The starting design is a 91-residue helical minibinder, and its target is the CRISPR-associated endoribonuclease Cas2 from Bacillota. All structures and binding outcomes here come from computational prediction, not from experiment.

Target: MSGKMKYYLVCYDIREPKRWKKCFRLMKGYGERIQYSVFQCYLSERAMAQLRWELAKILSKEDSLLIAPIYAPDQNKIIQWNMSAEWSPDRERFKTL

Starting design: MSEEERKKIIAAITARFNAWKLKRALRDFAKKKISEEAFVREAKNAVEAFRAAERYGLDEIVERALRSFRERARKYGGGEALRLLEEVLRQ

Predicted starting complex, target first:
Amino acid sequence: MSGKMKYYLVCYDIREPKRWKKCFRLMKGYGERIQYSVFQCYLSERAMAQLRWELAKILSKEDSLLIAPIYAPDQNKIIQWNMSAEWSPDRERFKTL
Amino acid sequence: MSEEERKKIIAAITARFNAWKLKRALRDFAKKKISEEAFVREAKNAVEAFRAAERYGLDEIVERALRSFRERARKYGGGEALRLLEEVLRQ
């Protein structure tokens, strides 16, 4: 589960301000903010699994989340939740959570 | 992977994510679900991401995103949203 560290990009669109603030505080403990609601994280697989678990406790059905490993990108490894068809043909909710 | 390659990938994904958010903001604005201020904030976020992508030679991503937005704006009769985006782009 853990061991090798990887770079991840975590992007979220959270519609409710209190949940947004909770998510922001959580993400500050896991990575660096690059832009509004976009974080770069350097994490083991175990730490990413913990982050995903914690995000799941904050997010609501109207929120959106994208987690992308940052190496030779593989579209099949991008985690997407509640993204529209225009983003990607592969838009299953909680595809890898 | 080099740091430069990583930053380029980040810029590409961030630009695409913001393009997606901007089109959602266009729809919401056209339907009067968000204010002009909220739309302009999303436009500024998107343009910031587009400028970062252009610095890495990812102009095609930006061009495609803008074309898609303009096409969507015509569909919604969204002349105001398009004007606001163009104003942000000129900054």

The binder lays its first helix across the target's strands and neighbouring loops. Binder Ile9, Ile10 and Ile13 meet a patch that includes target Leu9, Ile34 and Ile70, while binder Phe17 and Trp20 lie against target Met83 and Trp87. Binder Arg6 and Asn18 hydrogen-bond to target Gln40 and Gln35, respectively, and binder Arg24, Asp28 and Arg72 form salt bridges with target Asp13, Arg15 and Glu86. Each new design is compared with the working design, the best so far.

Problem: How is predicted binding affected by K21R?

Solution: Positively. Binder Lys21, in the first helix, only grazes target Tyr12, Asp13 and Tyr36, whereas arginine settles against Asp13. Its longer reach and broad, positively charged tip probably suit that acidic residue. K21R enters the working design.

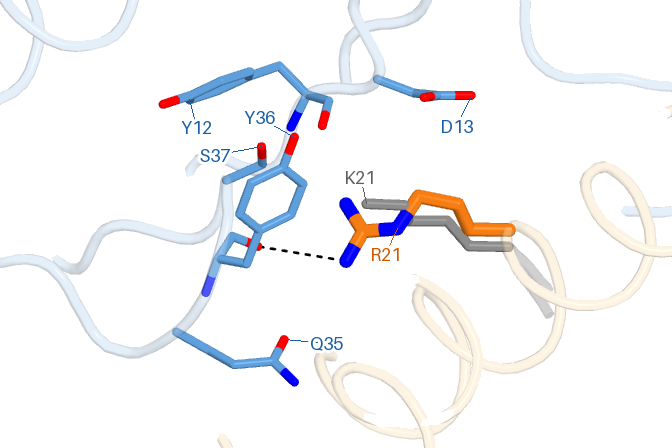
K21R beside target Tyr12, Asp13 and Tyr36, with the old side chain gray, the new one orange and target residues blue. Throughout, dashed lines are the polar contacts of just the one model drawn; the text counts only contacts that most of the models share.

Problem: What is the predicted effect of F17V on binding, in brief?

Solution: Strongly negative. Binder Phe17 rests its ring on target Cys11, Tyr12, Leu66 and Met83. With valine, no reliable bound arrangement emerges, probably because so short a side chain leaves this largely hydrophobic site unfilled. Phe17 stays.

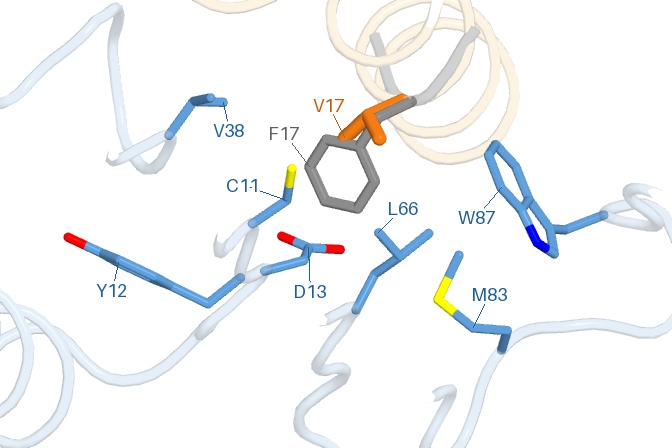
F17V, overlaid on the working design's pose, near target Cys11, Tyr12, Leu66 and Met83.

Problem: Going by the prediction, would I regret ordering R24Y+A46L+L58F?

Solution: Probably; predicted binding gets much worse, and the binder cannot be placed with confidence. Tyrosine cannot reproduce the salt bridge from binder Arg24 to target Asp13. Binder Ala46, in the second helix, and Leu58, in a loop, have no lasting target contact, but enlarging them could disturb the fold. The three effects cannot be separated, and none of the substitutions is kept.

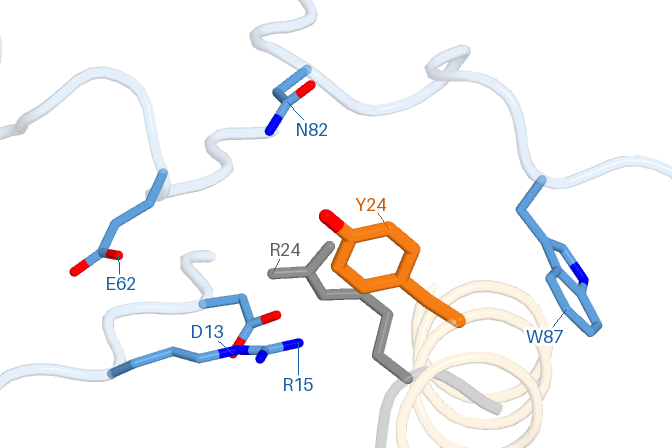
R24Y near target Asp13, Arg15 and Glu62.

Problem: Assess whether K8P damages predicted binding.

Solution: It does, severely, and no dependable pose is found. Binder Lys8 has no persistent target contact, but it lies within the main binding helix. Proline lacks the backbone NH that a helix needs for hydrogen bonding, so it probably distorts that helix. Lys8 stays.

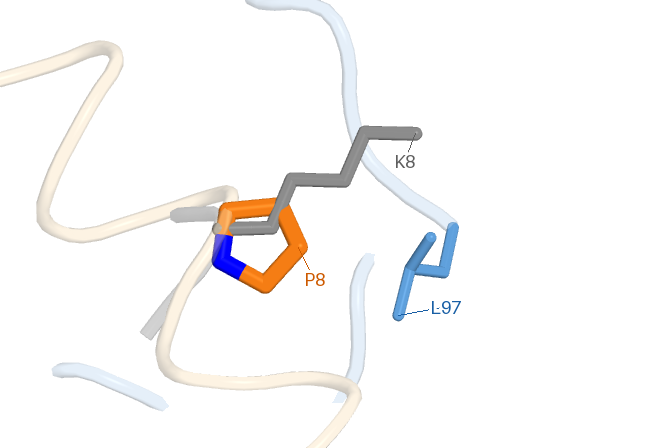
K8P, overlaid on the working design's pose, near target Leu97.

Problem: How is modelled binding affected by N18S?

Solution: Negatively. The amide of binder Asn18 hydrogen-bonds to target Gln35, while serine makes no stable contact with the target. Serine is also polar, but it appears too short to bridge the gap. Asn18 stays.

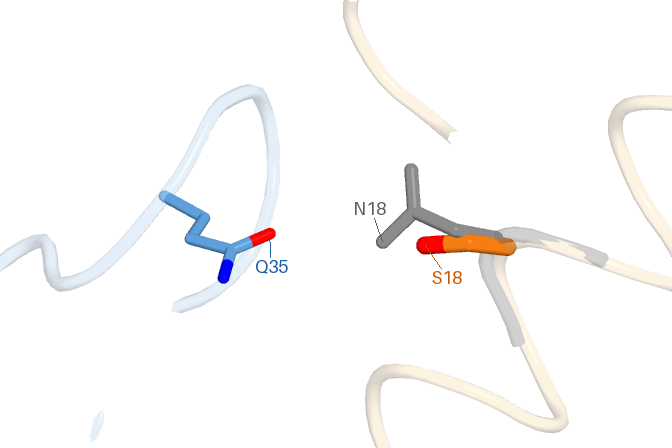
N18S beside target Gln35.

Problem: What is the computed effect of R6M on binding?

Solution: Negative. Methionine preserves binder Arg6's packing against target Tyr7 and Ile70 but cannot make its hydrogen bond to target Gln40. Binder Ile10 also loses touch with Gln40. This suggests that the position benefits from a polar tip as well as a long nonpolar stem. Arg6 stays.

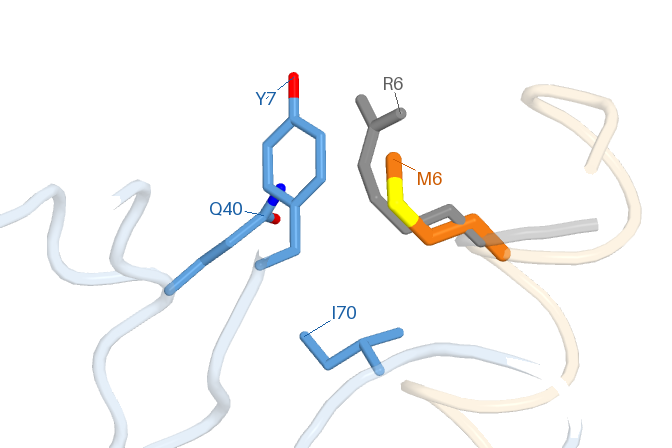
R6M among target Tyr7, Gln40 and Ile70.

Problem: Is R6Y+I13L+E48L an order I would regret, judging by expected binding?

Solution: Probably; expected binding falls sharply. Binder Tyr6 keeps the packing on target Tyr7 and Ile70 and the hydrogen bond to Gln40. Binder Leu13 adds target Phe94 to its contact with Leu9, and binder Leu48 skims target Gln35 as glutamate does. Elsewhere, binder Met1 loses target Ile70 and binder Ile10 loses target Gln40. These modest shifts neither explain so large a drop nor single out one substitution. All three are dropped.

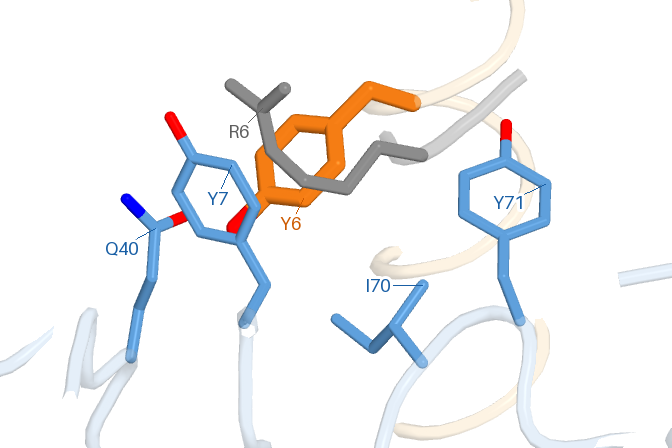
R6Y among target Tyr7, Gln40, Ile70 and Tyr71.

Problem: Assess whether F17I harms modelled binding.

Solution: It does, greatly. Isoleucine is larger than valine, yet it too yields no trustworthy pose. Hydrophobicity alone seems insufficient: both branched side chains lack the flat ring with which binder Phe17 spans target Cys11, Tyr12, Leu66 and Met83. Phe17 stays.

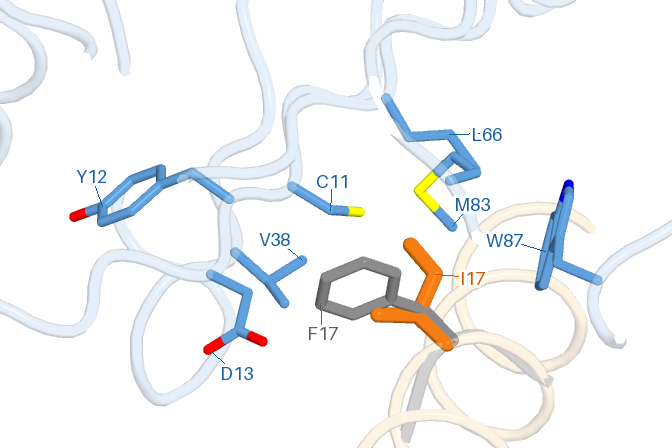
F17I, overlaid on the working design's pose, near target Cys11, Tyr12, Leu66 and Met83.

Problem: How does W20I affect predicted binding?

Solution: Negatively. Binder Trp20 lies against target Asp13, Ser64, Met83 and Trp87 and hydrogen-bonds to Ser84. Isoleucine touches only Ser84 and Trp87 and loses the bond. Nearby binder residues gain some contact, while Met1 and Ile10 lose some. The site probably prefers a broad ring carrying a polar group, and W20I is set aside.

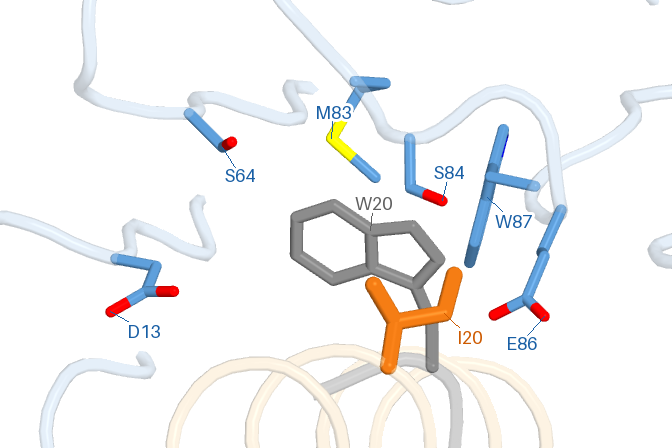
W20I near target Ser64, Met83, Ser84 and Trp87.

Problem: What is the expected effect of R21Q+E60Y+R72Y on binding, in brief?

Solution: Strongly negative. Binder Gln21 still meets target Asp13, but without a positive charge. In the third helix, binder Tyr72 only brushes target Glu86, where arginine forms a salt bridge, and position 60 has no regular target contact before or after. Removing positive charges beside acidic target residues is a plausible cause, though no substitution is tested alone. None is kept.

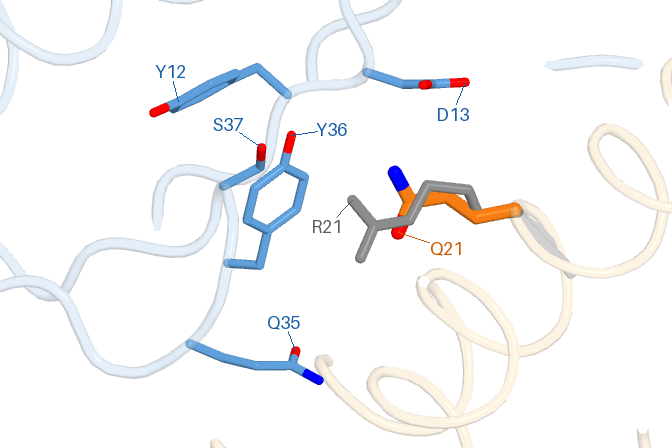
R21Q near target Tyr12, Asp13 and Tyr36.

Problem: Would the binding prediction make me regret ordering E5R?

Solution: Not really; predicted binding is about the same. Neither glutamate nor arginine at binder position 5, early in the first helix, holds a contact with the target, which may be why the charge reversal is tolerated. Binder Met1 slips off target Ile70 at no evident cost. Glu5 stays.

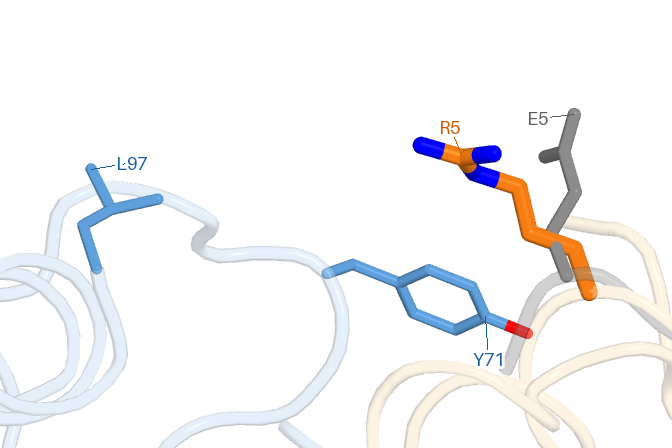
E5R near target Tyr71 and Leu97.

Problem: Assess whether E48F damages computed binding.

Solution: It does, badly. Binder Glu48, in the second helix, only grazes target Gln35. Phenylalanine presses against it, and binder Ile9 gains target Ala72. However, binder Arg16 loses target Trp87, binder Trp20 its hydrogen bond to target Ser84, and binder Arg72 its salt bridge to target Glu86. The ring may shift the binder away from that loop. Glu48 stays.

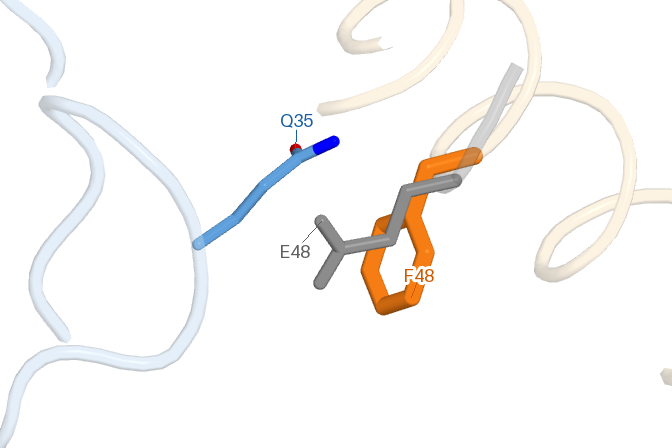
E48F beside target Gln35.

Problem: How is expected binding affected by E48A?

Solution: Negatively. Alanine, like glutamate, makes only glancing contact with target Gln35. Binder Met1 loses target Ile70, but that is harmless in E5R, so the contacts do not explain the decline. Since small and large nonpolar replacements both fare worse, glutamate's polarity or charge may matter here. Glu48 stays.

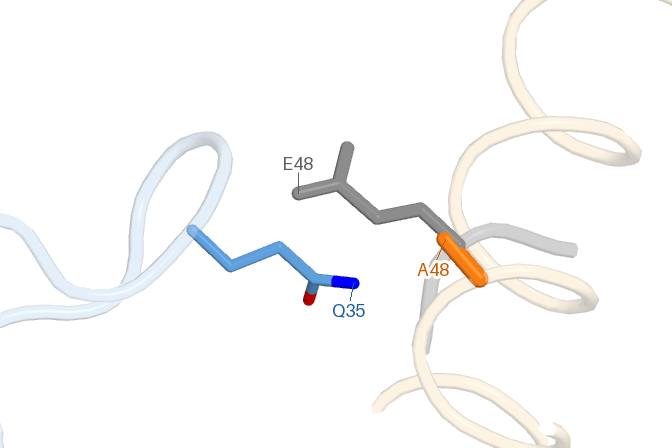
E48A beside target Gln35.

Problem: What is the modelled effect of K8D on binding?

Solution: Negative. Neither side chain engages the target, so the contacts offer no explanation. Aspartate favors helices less than lysine does, and a weakened first helix would fit both this result and the larger loss with proline. Lys8 stays.

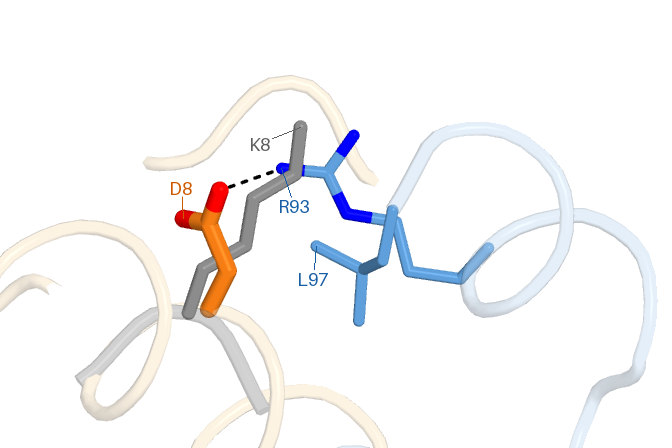
K8D near target Arg93 and Leu97.

Problem: On predicted binding alone, would I regret ordering E5N+I13M+A46E?

Solution: Probably; predicted binding is far worse, with no credible pose. Of the three binder residues, only Ile13 has a lasting target contact, on Leu9, and flexible methionine may fit there less well. Asn5 or Glu46 could instead unsettle their helices, so the cause remains open. All three are dropped.

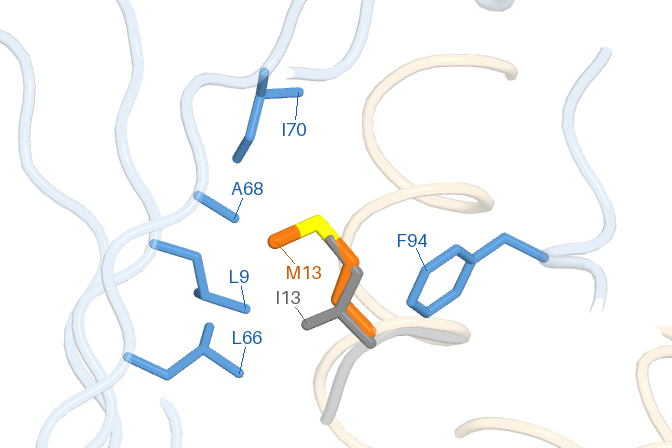
I13M, overlaid on the working design's pose, near target Leu9, Leu66 and Phe94.

Problem: Assess whether R16Q+W20Y+N45H damages predicted binding.

Solution: It doesn't; predicted binding improves. Binder Gln16 keeps arginine's contact with target Trp87, adds Phe94 and hydrogen-bonds to the backbone of Asp90. Binder Tyr20 gives up target Asp13 but lies along Ser64, Met83, Ser84, Glu86 and Trp87, hydrogen-bonding to Ser64 and the Ser84 backbone. Binder His45, like asparagine, touches target Tyr36 and makes a backbone hydrogen bond with Gln35.

Binder Ile9 and Ala12 also gain target Leu97, and binder Thr14 gains target Gln35. Pairing packing with hydrogen bonds plausibly suits these partly polar loops, but no single substitution can take the credit. All three join K21R in the working design.

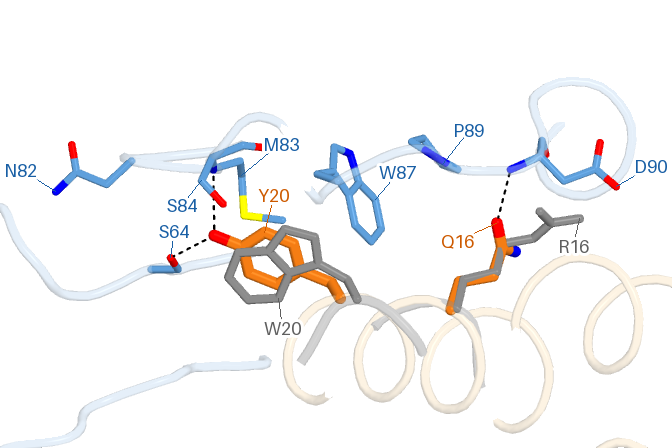
W20Y and R16Q near target Ser64, Met83, Ser84, Trp87 and Asp90.

Problem: How is computed binding affected by E60D?

Solution: It isn't, really. In the updated working design, binder Glu60 rests against target Arg93 and forms a salt bridge with it. The shorter aspartate loses the packing and sits near the like charge of target Asp90, but it keeps the bridge, which may be enough. Glu60 stays.

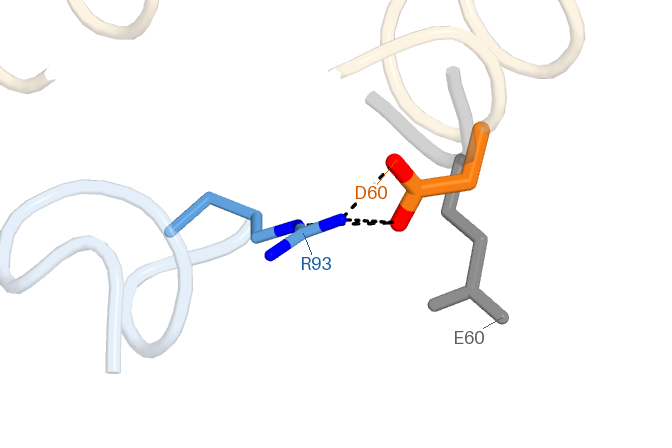
E60D beside target Arg93.

Problem: What is the predicted effect of I61V on binding?

Solution: Neutral. Either side chain, in the binder's third helix, touches target Arg93, so isoleucine's extra carbon seems dispensable. Binder Arg27 gains a salt bridge to target Glu86, while binder Glu42 loses one to target Arg15. Ile61 stays.

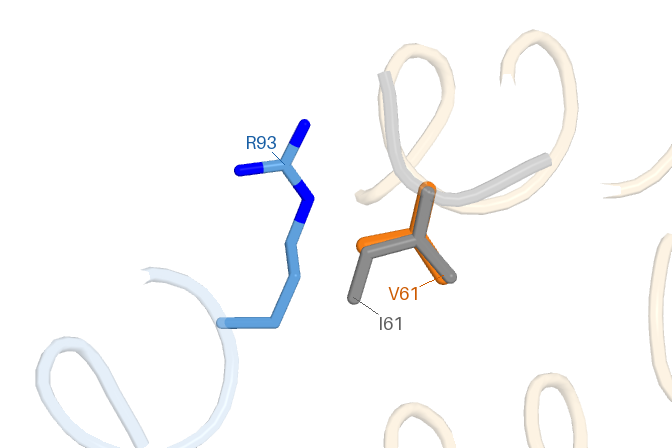
I61V beside target Arg93.

Problem: Given the modelled binding, would I regret ordering N18H?

Solution: Probably; modelled binding gets much worse. Histidine trades binder Asn18's hydrogen bond to target Gln35 for packing on Tyr36 and a bond to its backbone. Binder His45 loses its bond with target Gln35, binder Glu42 loses its salt bridge to target Arg15, and binder Arg27 comes near that same positive residue. Together with N18S, this suggests that asparagine has the size and geometry to pair with Gln35. Asn18 stays.

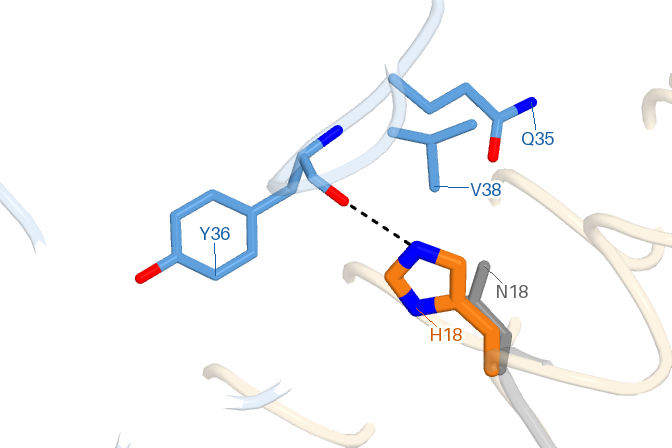
N18H near target Gln35, Tyr36 and Val38.

The best design overall carries R16Q+W20Y+K21R+N45H. It is predicted to bind far better than the starting design, and its interface is modelled with confidence.

Final design: MSEEERKKIIAAITAQFNAYRLKRALRDFAKKKISEEAFVREAKHAVEAFRAAERYGLDEIVERALRSFRERARKYGGGEALRLLEEVLRQ

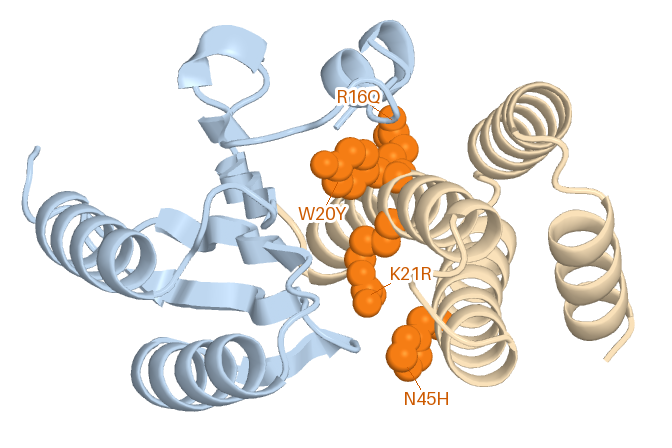
The final complex, with the target pale blue, the binder pale orange and side chains that differ from the start as orange spheres.

The predictions favor an intact first helix with nonpolar side chains facing the target's strands. Binder Phe17 supplies an aromatic ring for target Cys11, Tyr12, Leu66 and Met83, while binder Ile9, Ile10 and Ile13 cover the patch around target Leu9 and Ile70. Binder position 20 suits a ring that can hydrogen-bond near target Ser64 and Ser84, with Tyr20 supported as part of a set with Gln16 and His45.

Around this core, they favor binder Arg6 for target Gln40, binder Asn18 for target Gln35 and binder Arg21 for target Asp13. The best design also pairs binder Arg24 and Arg72 with target Asp13 and Glu86, and binder acids with target Arg15 and Arg93, though these pairs' individual worth is not established. Binder positions 5, 60 and 61 tolerate the single substitutions tried. The predictions argue against branched aliphatic residues at binder positions 17 and 20, serine or histidine at 18, proline or aspartate at 8, and nonpolar replacements for Glu48.